Engineer: The target is the DUF4406 domain-containing protein from Bacillota.

Target sequence: MRIYISGAITGTNDYMQRFLKAEETLKNDYSVVNPAVVCSMLPINFTHSEYMDVCLVLLEKCDSIYMLKGWETSKGANIELTYAKNRKMNILYEENEDER

Starting nanobody, numbered sequentially: QVQLAESGGGLVQAGGSLRLSCAASGRTDSIGFMGWFRQAPGKERDFVAGIVWRVGTTYYADSVKGRFTITRDNYKNTLYLQMDSLKPEDTAVYYCKGYYREPGEMFPPSVWGQGTLVTVSS

Backbone model:
Amino acid sequence: MRIYISGAITGTNDYMQRFLKAEETLKNDYSVVNPAVVCSMLPINFTHSEYMDVCLVLLEKCDSIYMLKGWETSKGANIELTYAKNRKMNILYEENEDER
Amino acid sequence: QVQLAESGGGLVQAGGSLRLSCAASGRTDSIGFMGWFRQAPGKERDFVAGIVWRVGTTYYADSVKGRFTITRDNYKNTLYLQMDSLKPEDTAVYYCKGYYREPGEMFPPSVWGQGTLVTVSS
Repeated sequence: MRIYISGAITGTNDYMQRFLKAEETLKNDYSVVNPAVVCSMLPINFTHSEYMDVCLVLLEKCDSIYMLKGWETSKGANIELTYAKNRKMNILYEENEDER
Repeated sequence: QVQLAESGGGLVQAGGSLRLSCAASGRTDSIGFMGWFRQAPGKERDFVAGIVWRVGTTYYADSVKGRFTITRDNYKNTLYLQMDSLKPEDTAVYYCKGYYREPGEMFPPSVWGQGTLVTVSS
């Protein structure tokens, strides 16, 4: 199964830490797509829209999405979650998995 | 295609300093993002610091900001971690991880080094 990590980036100082931690946690059970790493390797002169276009293509190639804590306040994460729901992807949420 | 080897670990007293090195070999022109992770006994491997290889943008975990500095040497293909003001809670095996570009692959593969032990005594 291939899983896409979704969460807040704009307005946070620790987003790379959170995405990389999530990647290491998920790696045991999934092929992980980490858009924070992918986007960091793109040309620095990409616009925000161009970064988002890349991220949506990455998400399109996944069967699952993993929502980091704090996603609710992120416009990008909400767009990605809406896409995932419309495509009936598997949806997982950070920390709620321990309660299951 | 890319191999990583860490060095520079050891025993140091709290408040001291160490410098870790991670030498990359193989297809080093394909390196995109590199970082340091650490694993304390019984814990998950946690992110410490990372750098975008070509442009030099850096990222730090909150727990190490202001104490650790990540740098790279493009000529030697070597990643460094300068660790200052070390604390006992920094005791861990430190791993280098590199993400690299593979032609025809949309998702960058990654590789780990073998780790170097850092022990910080009180």

Analyst: All structures and binding effects here are computed, not measured.

Engineer: What do K97W and F107L do in the binder's CDR3?

Analyst: Predicted binding is much weaker, with no reliable pose. Lys97 forms salt bridges with target Glu23 and Glu24, which tryptophan cannot do. Phe107 lies against target Arg2, Val33, Leu58 and Lys61, and leucine offers less surface. Either loss could be responsible.

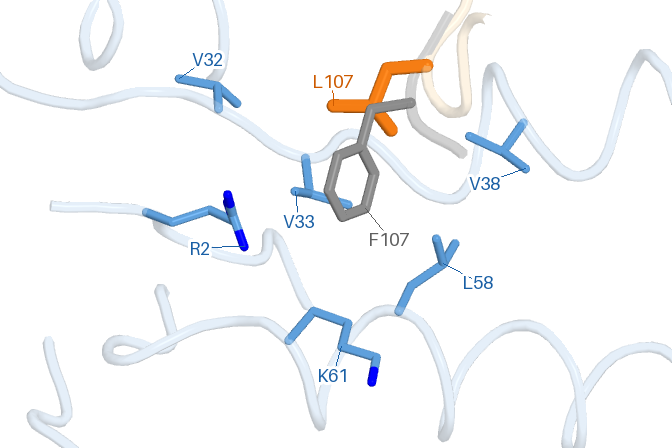
F107L near target Arg2, Val33, Leu58 and Lys61, with the old side chain gray, the new one orange and target residues blue. Dashes in these pictures mark polar contacts in a single prediction; the discussion ignores those that don't recur across predictions.

Engineer: How about S30R in CDR1 with M106I in CDR3?

Analyst: The pair is predicted to be beneficial and becomes the current lead. Position 30 makes no lasting contact with either side chain. At 106, methionine touches target Val57 and Leu58, while isoleucine meets Lys61. The stiffer, branched side chain may steady the loop, but neither replacement is tested alone.

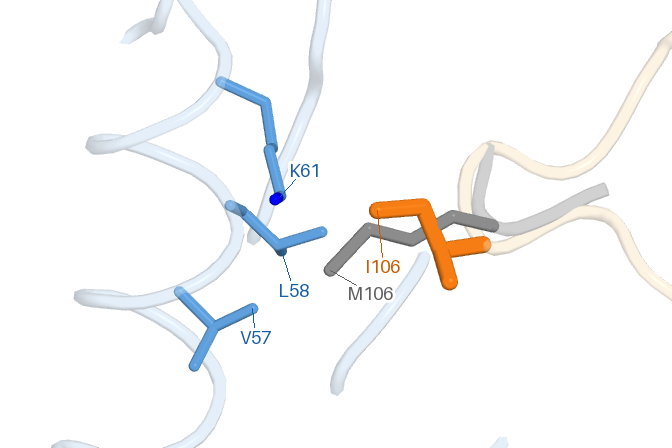
M106I beside target Val57, Leu58 and Lys61.

Engineer: Keeping those, what about F33S in CDR1 and R101H in CDR3?

Analyst: This variant comes out far behind in the prediction, without a dependable pose. Phe33 covers hydrophobic target residues Met16, Leu20 and Met41, which small, polar serine would leave exposed. Arg101 rests on target Met41 and hydrogen-bonds to its backbone, a reach histidine may lack.

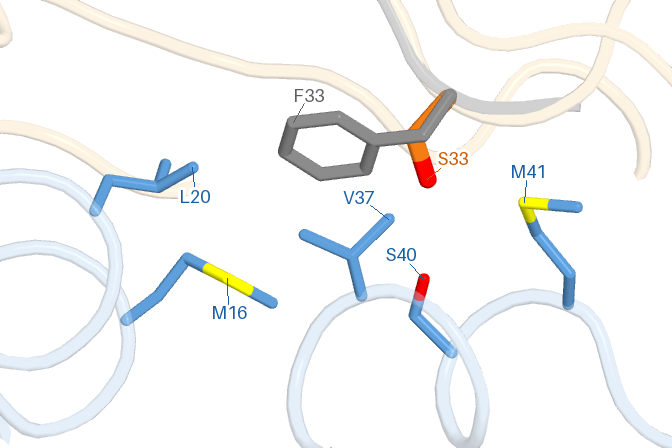
F33S laid onto the current lead's pose, near target Met16, Leu20 and Met41.

Engineer: And Y59F in CDR2 with F107W?

Analyst: They are predicted to weaken binding. Phe59 still sits against target Tyr15 and Met16 but, lacking the hydroxyl, loses the hydrogen bond to Tyr15. The bulkier Trp107 keeps target Arg2, Val33 and Lys61 but gives up Leu58. A new salt bridge between binder Asp46 and target Lys21 apparently does not compensate.

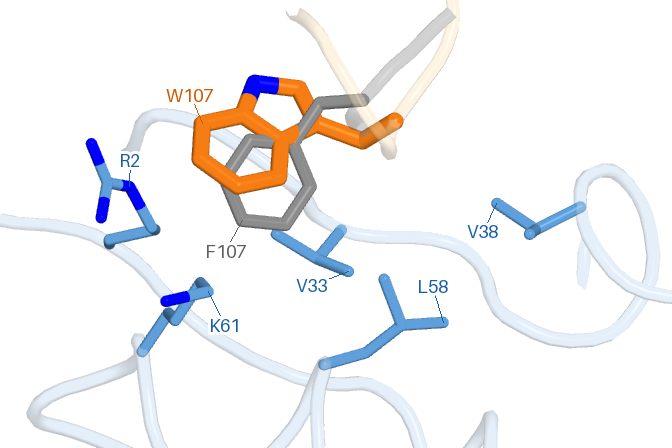
F107W among target Arg2, Val33, Leu58 and Lys61.

Engineer: What happens with F33G plus V52S in CDR2?

Analyst: The variant is far inferior by the score, and its placement is uncertain. Glycine removes the ring that covers target Met16, Leu20 and Met41, while serine puts a polar group where Val52 touches target Ser40. Uncovering the hydrophobic patch is a plausible cause.

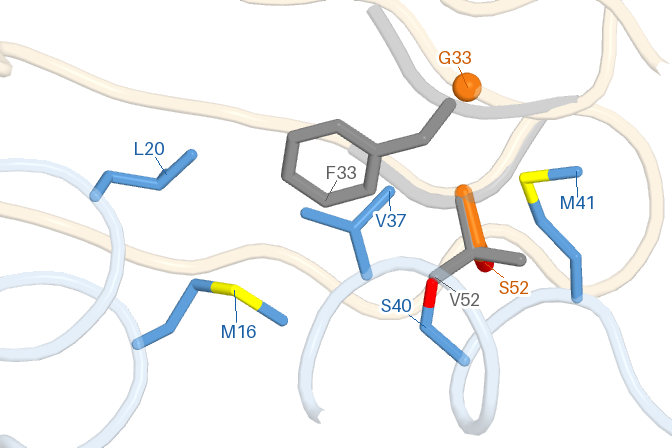
F33G and V52S superimposed on the current lead's pose, near target Met16, Leu20, Ser40 and Met41.

Engineer: How does F33L fare with Y99M in CDR3?

Analyst: It is predicted to be strongly deleterious, and no convincing pose emerges. Tyr99 contacts target Leu20, Glu23 and Val37 and hydrogen-bonds to Glu23. Both replacements are hydrophobic, but they remove flat rings around target Leu20, and methionine has no hydroxyl. Hydrophobicity alone seems insufficient at one or both positions.

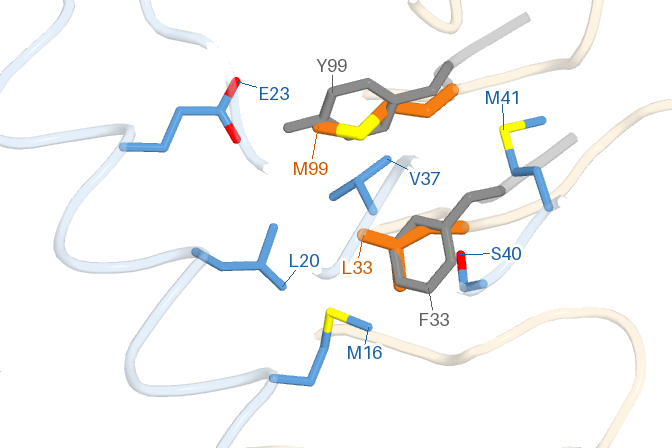
Y99M and F33L near target Met16, Leu20, Glu23 and Val37.

Engineer: What about F33N with Y59L?

Analyst: Predicted binding is far weaker, again with no trustworthy pose. Asparagine brings a polar amide to the hydrophobic patch under Phe33, and leucine lacks the ring and hydroxyl with which Tyr59 engages target Tyr15. Both original residues touch target Met16, so it may lose cover from either side.

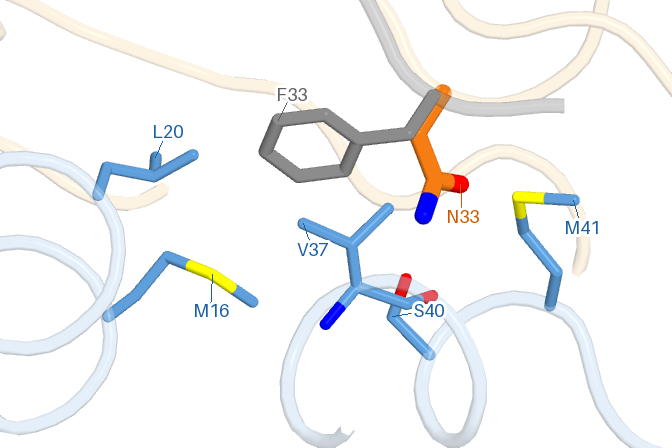
F33N overlaid on the current lead's pose, near target Met16, Leu20 and Met41.

Engineer: Within CDR3, what do Y99R and P108V give?

Analyst: They come out well behind in the prediction, with the pose unresolved. Arginine could in principle pair with target Glu23, but may match Leu20 and Val37 less well than tyrosine's ring. Pro108 nestles against target Val38 and Met41, and valine would relax its constraint on the loop.

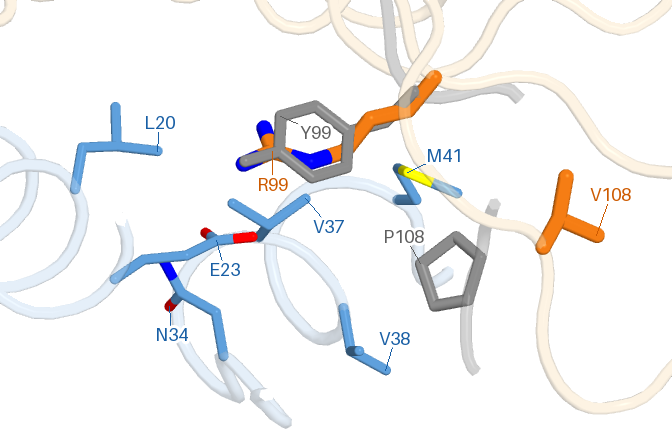
Y99R and P108V placed on the current lead's pose, near target Leu20, Glu23, Val38 and Met41.

Engineer: And R101Y together with P108E?

Analyst: This pair is predicted to weaken binding greatly. Tyr101 preserves arginine's contact with target Met41, including the backbone hydrogen bond. Glu108 leaves target Val38 and Met41 for Asn34, bonding to its backbone but bringing negative charge near target Glu23. Binder Phe107 loses target Leu58, although binder Val55 gains contact with target Ile44. Repulsion and lost packing make P108E the likelier cause.

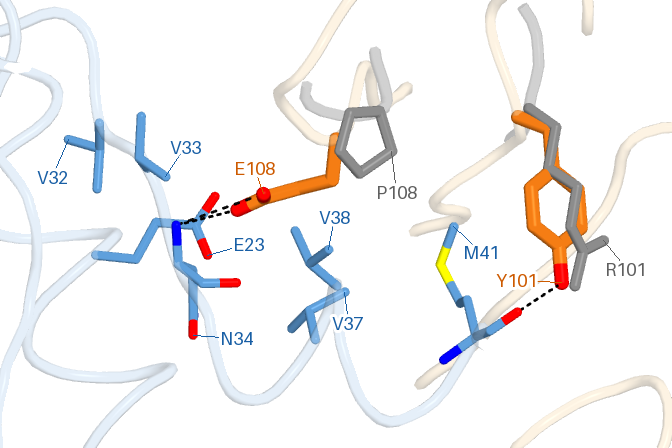
P108E and R101Y near target Glu23, Asn34, Val38 and Met41.

Engineer: In CDR1, how do G32V and F33Y compare with the current lead?

Analyst: They are much inferior by the score and yield no reliable pose. Gly32 only grazes target Met41, and valine could crowd that spot or strain the loop. Tyr33 retains the ring but adds a hydroxyl at a hydrophobic patch. The two effects cannot be separated.

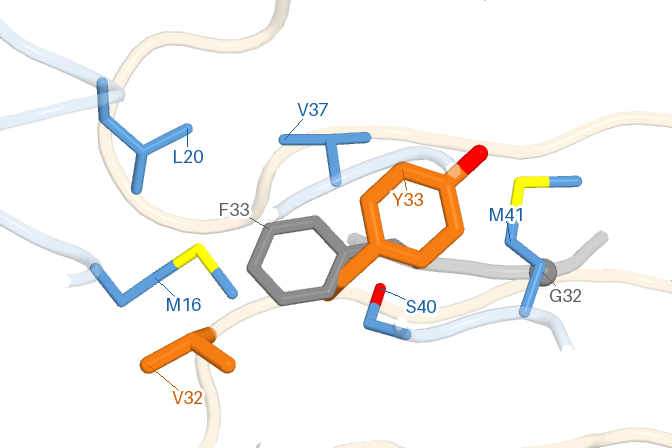
F33Y and G32V near target Met16, Leu20 and Met41.

Engineer: Suppose Y99R is paired with I106Y?

Analyst: Predicted binding is again much weaker, with no settled placement. Tyrosine is considerably bulkier than the isoleucine touching target Lys61. Both variants carrying Arg99 lose the pose, suggesting that a charge complementary to target Glu23 cannot substitute for Tyr99, though each has another replacement.

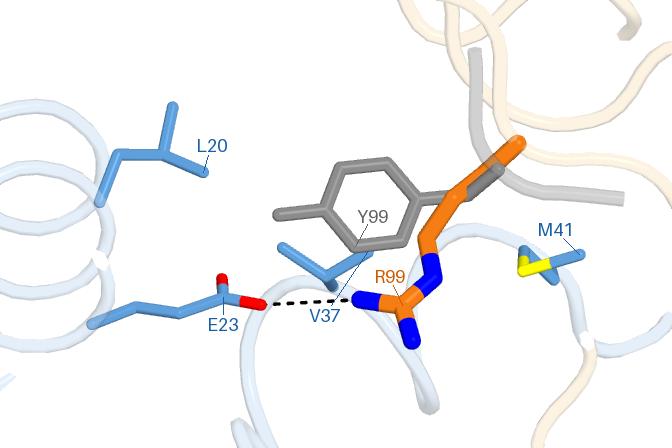
Y99R near target Leu20, Glu23, Val37 and Met41.

Engineer: What follows from R101D and I106G?

Analyst: The combination is predicted to be highly deleterious, leaving the pose in doubt. Aspartate reverses Arg101's charge and is probably too short to reach target Met41 in the same way. Glycine removes the side chain meeting target Lys61 and may loosen CDR3.

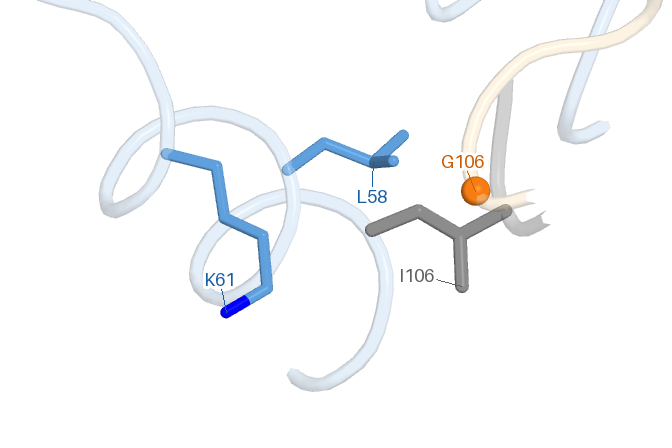
I106G beside target Leu58 and Lys61.

Engineer: How about M34I in CDR1 and V55S in CDR2?

Analyst: This variant comes out ahead in the prediction and becomes the current lead. Neither methionine nor isoleucine at 34 holds a target contact. Val55 only brushes target Ile44, and serine lets that go. The contacts do not explain the gain, though position 34 usually faces a nanobody's core and might influence CDR1's shape.

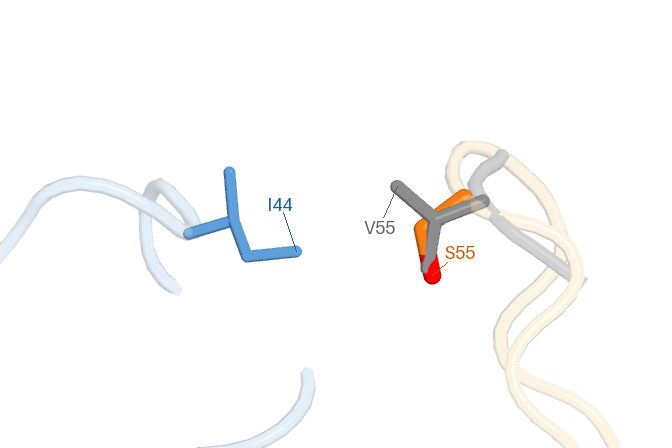
V55S near target Ile44.

Engineer: From there, what do D29S in CDR1 and I106L do?

Analyst: They are predicted to be neutral, so the current lead stays. Position 29 has no persistent contact before or after. Leu106 keeps target Lys61 and adds Leu58, suggesting that a similarly sized aliphatic side chain fits, and that an extra contact need not bring a gain.

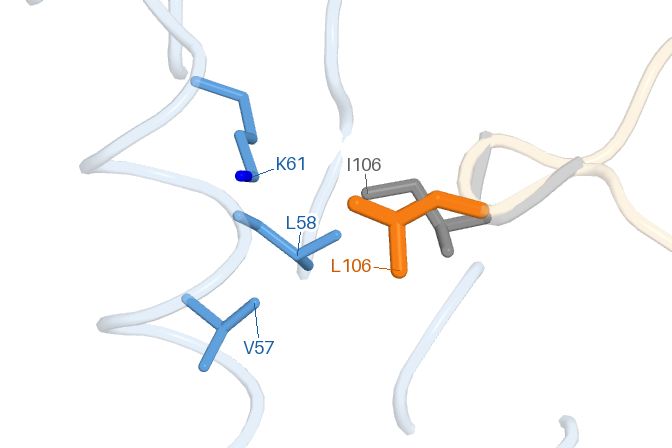
I106L beside target Val57, Leu58 and Lys61.

Engineer: And Y59R with Y100P in CDR3?

Analyst: Predicted binding is far weaker, and no pose is dependable. Arginine replaces the ring lying against target Tyr15 and Met16 with a flexible, charged chain. Tyr100 makes only glancing contact with target Met41, but proline could distort the backbone between binder Tyr99 and Arg101.

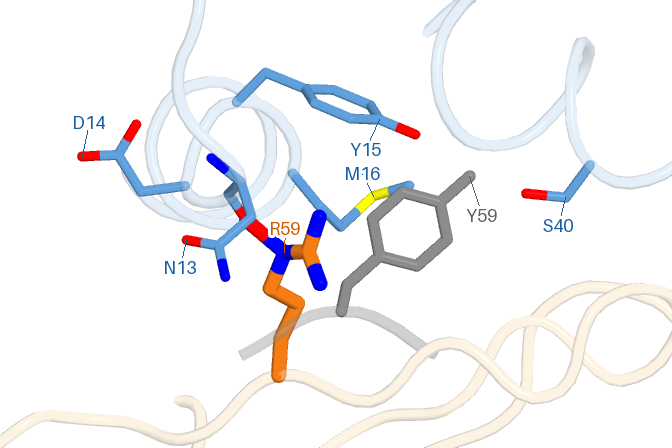
Y59R near target Asp14, Tyr15 and Met16.

Engineer: What about the reversal I34M, with P109E in CDR3?

Analyst: The variant is inferior by the score. Neither position has a stable target contact before or after, yet binder framework residues Phe37 and Ala61 lose target Glu24 and Gln17, respectively. Binder Arg101 also loses its hydrogen bond to target Met41. The effect appears indirect, perhaps through altered loop support.

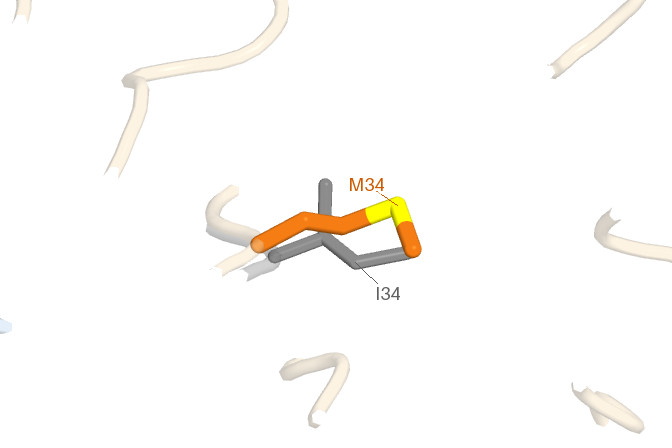
I34M, with no target residue close enough to be drawn.

Engineer: How do V52A and E105S in CDR3 fare?

Analyst: They are predicted to strengthen binding, and both enter the current lead. Ala52 maintains valine's contact with target Ser40, so a smaller side chain seems sufficient. Position 105 has no regular target contact either way, though serine removes a negative charge. The contacts leave the gain unexplained.

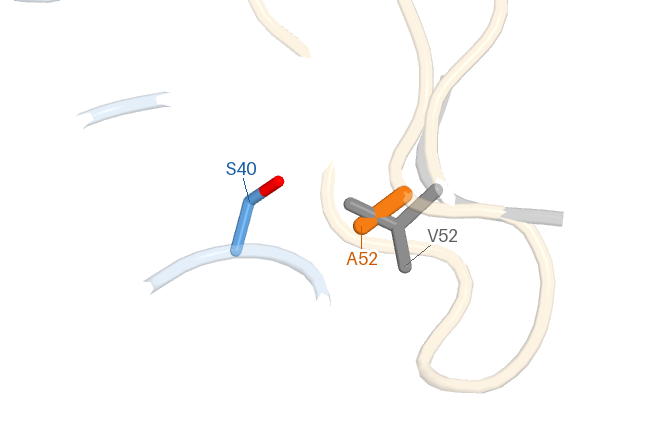
V52A beside target Ser40.

Engineer: What is the effect of I106V with P108R?

Analyst: It is predicted to be strongly deleterious. Val106 retains target Leu58 and Lys61, both touched by Ile106 in the current lead, and adds Val33. Arg108 keeps target Val38 and Met41 and adds Val37. However, binder Phe107 shifts from target Leu58 and Lys61 toward Ser31 and Val32, and binder Lys97 loses its salt bridge to target Glu23. Replacing the compact proline may displace the loop.

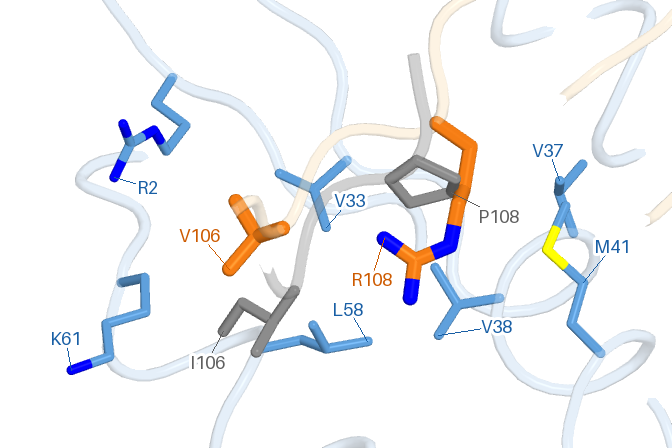
I106V and P108R near target Val33, Val38, Met41, Leu58 and Lys61.

Engineer: And I106V with Y99F?

Analyst: That comes out behind in the prediction. Val106 still touches target Leu58 and Lys61. Phe99 keeps target Leu20, Glu23 and Val37 and adds Met41, but cannot hydrogen-bond to Glu23. The missing hydroxyl is a likely cost, though the smaller valine may contribute.

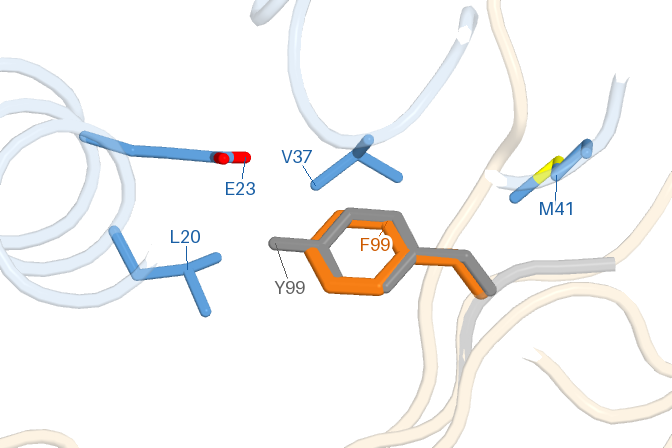
Y99F near target Leu20, Glu23, Val37 and Met41.

Engineer: Which design is best overall?

Analyst: The one carrying S30R, M34I, V52A, V55S, E105S and M106I. It is far superior to the start by the score, with a confidently modelled interface.

Final sequence: QVQLAESGGGLVQAGGSLRLSCAASGRTDRIGFIGWFRQAPGKERDFVAGIAWRSGTTYYADSVKGRFTITRDNYKNTLYLQMDSLKPEDTAVYYCKGYYREPGSIFPPSVWGQGTLVTVSS

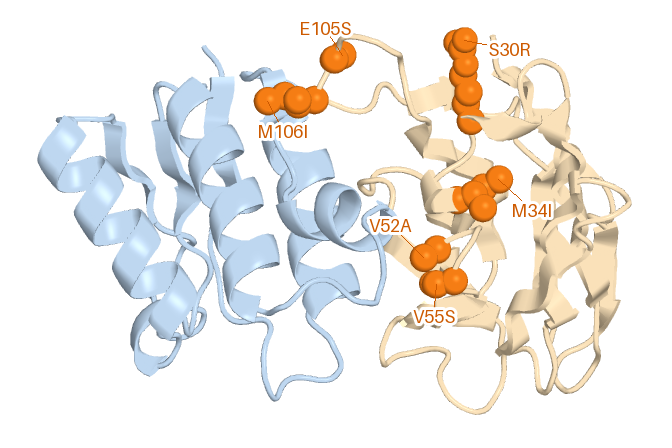
The final complex, with the target pale blue, the binder pale orange and side chains differing from the start as orange spheres.

Engineer: What does this target want from a binder?

Analyst: The predictions favor aromatic cover for its hydrophobic surface: binder Phe33 on target Met16 and Leu20, framework Phe37 and Phe47 also on Leu20, and Phe107 against Arg2, Val33, Leu58 and Lys61. They favor tyrosines at binder 59 and 99, combining packing with hydrogen bonds to target Tyr15 and Glu23. Binder Lys97 complements target Glu23 and Glu24, Arg101 reaches the Met41 backbone, and Pro108 fits against Val38 and Met41.

At the edges, the predictions favor a small residue such as alanine at binder 52 and isoleucine or leucine at 106. They disfavor removing the rings or tyrosine hydroxyls, placing charge at binder 108, or bringing an acid near target Glu23. The predicted gains come from peripheral replacements that preserve the central contacts. Because every variant combines replacements, these single-position preferences remain inferences.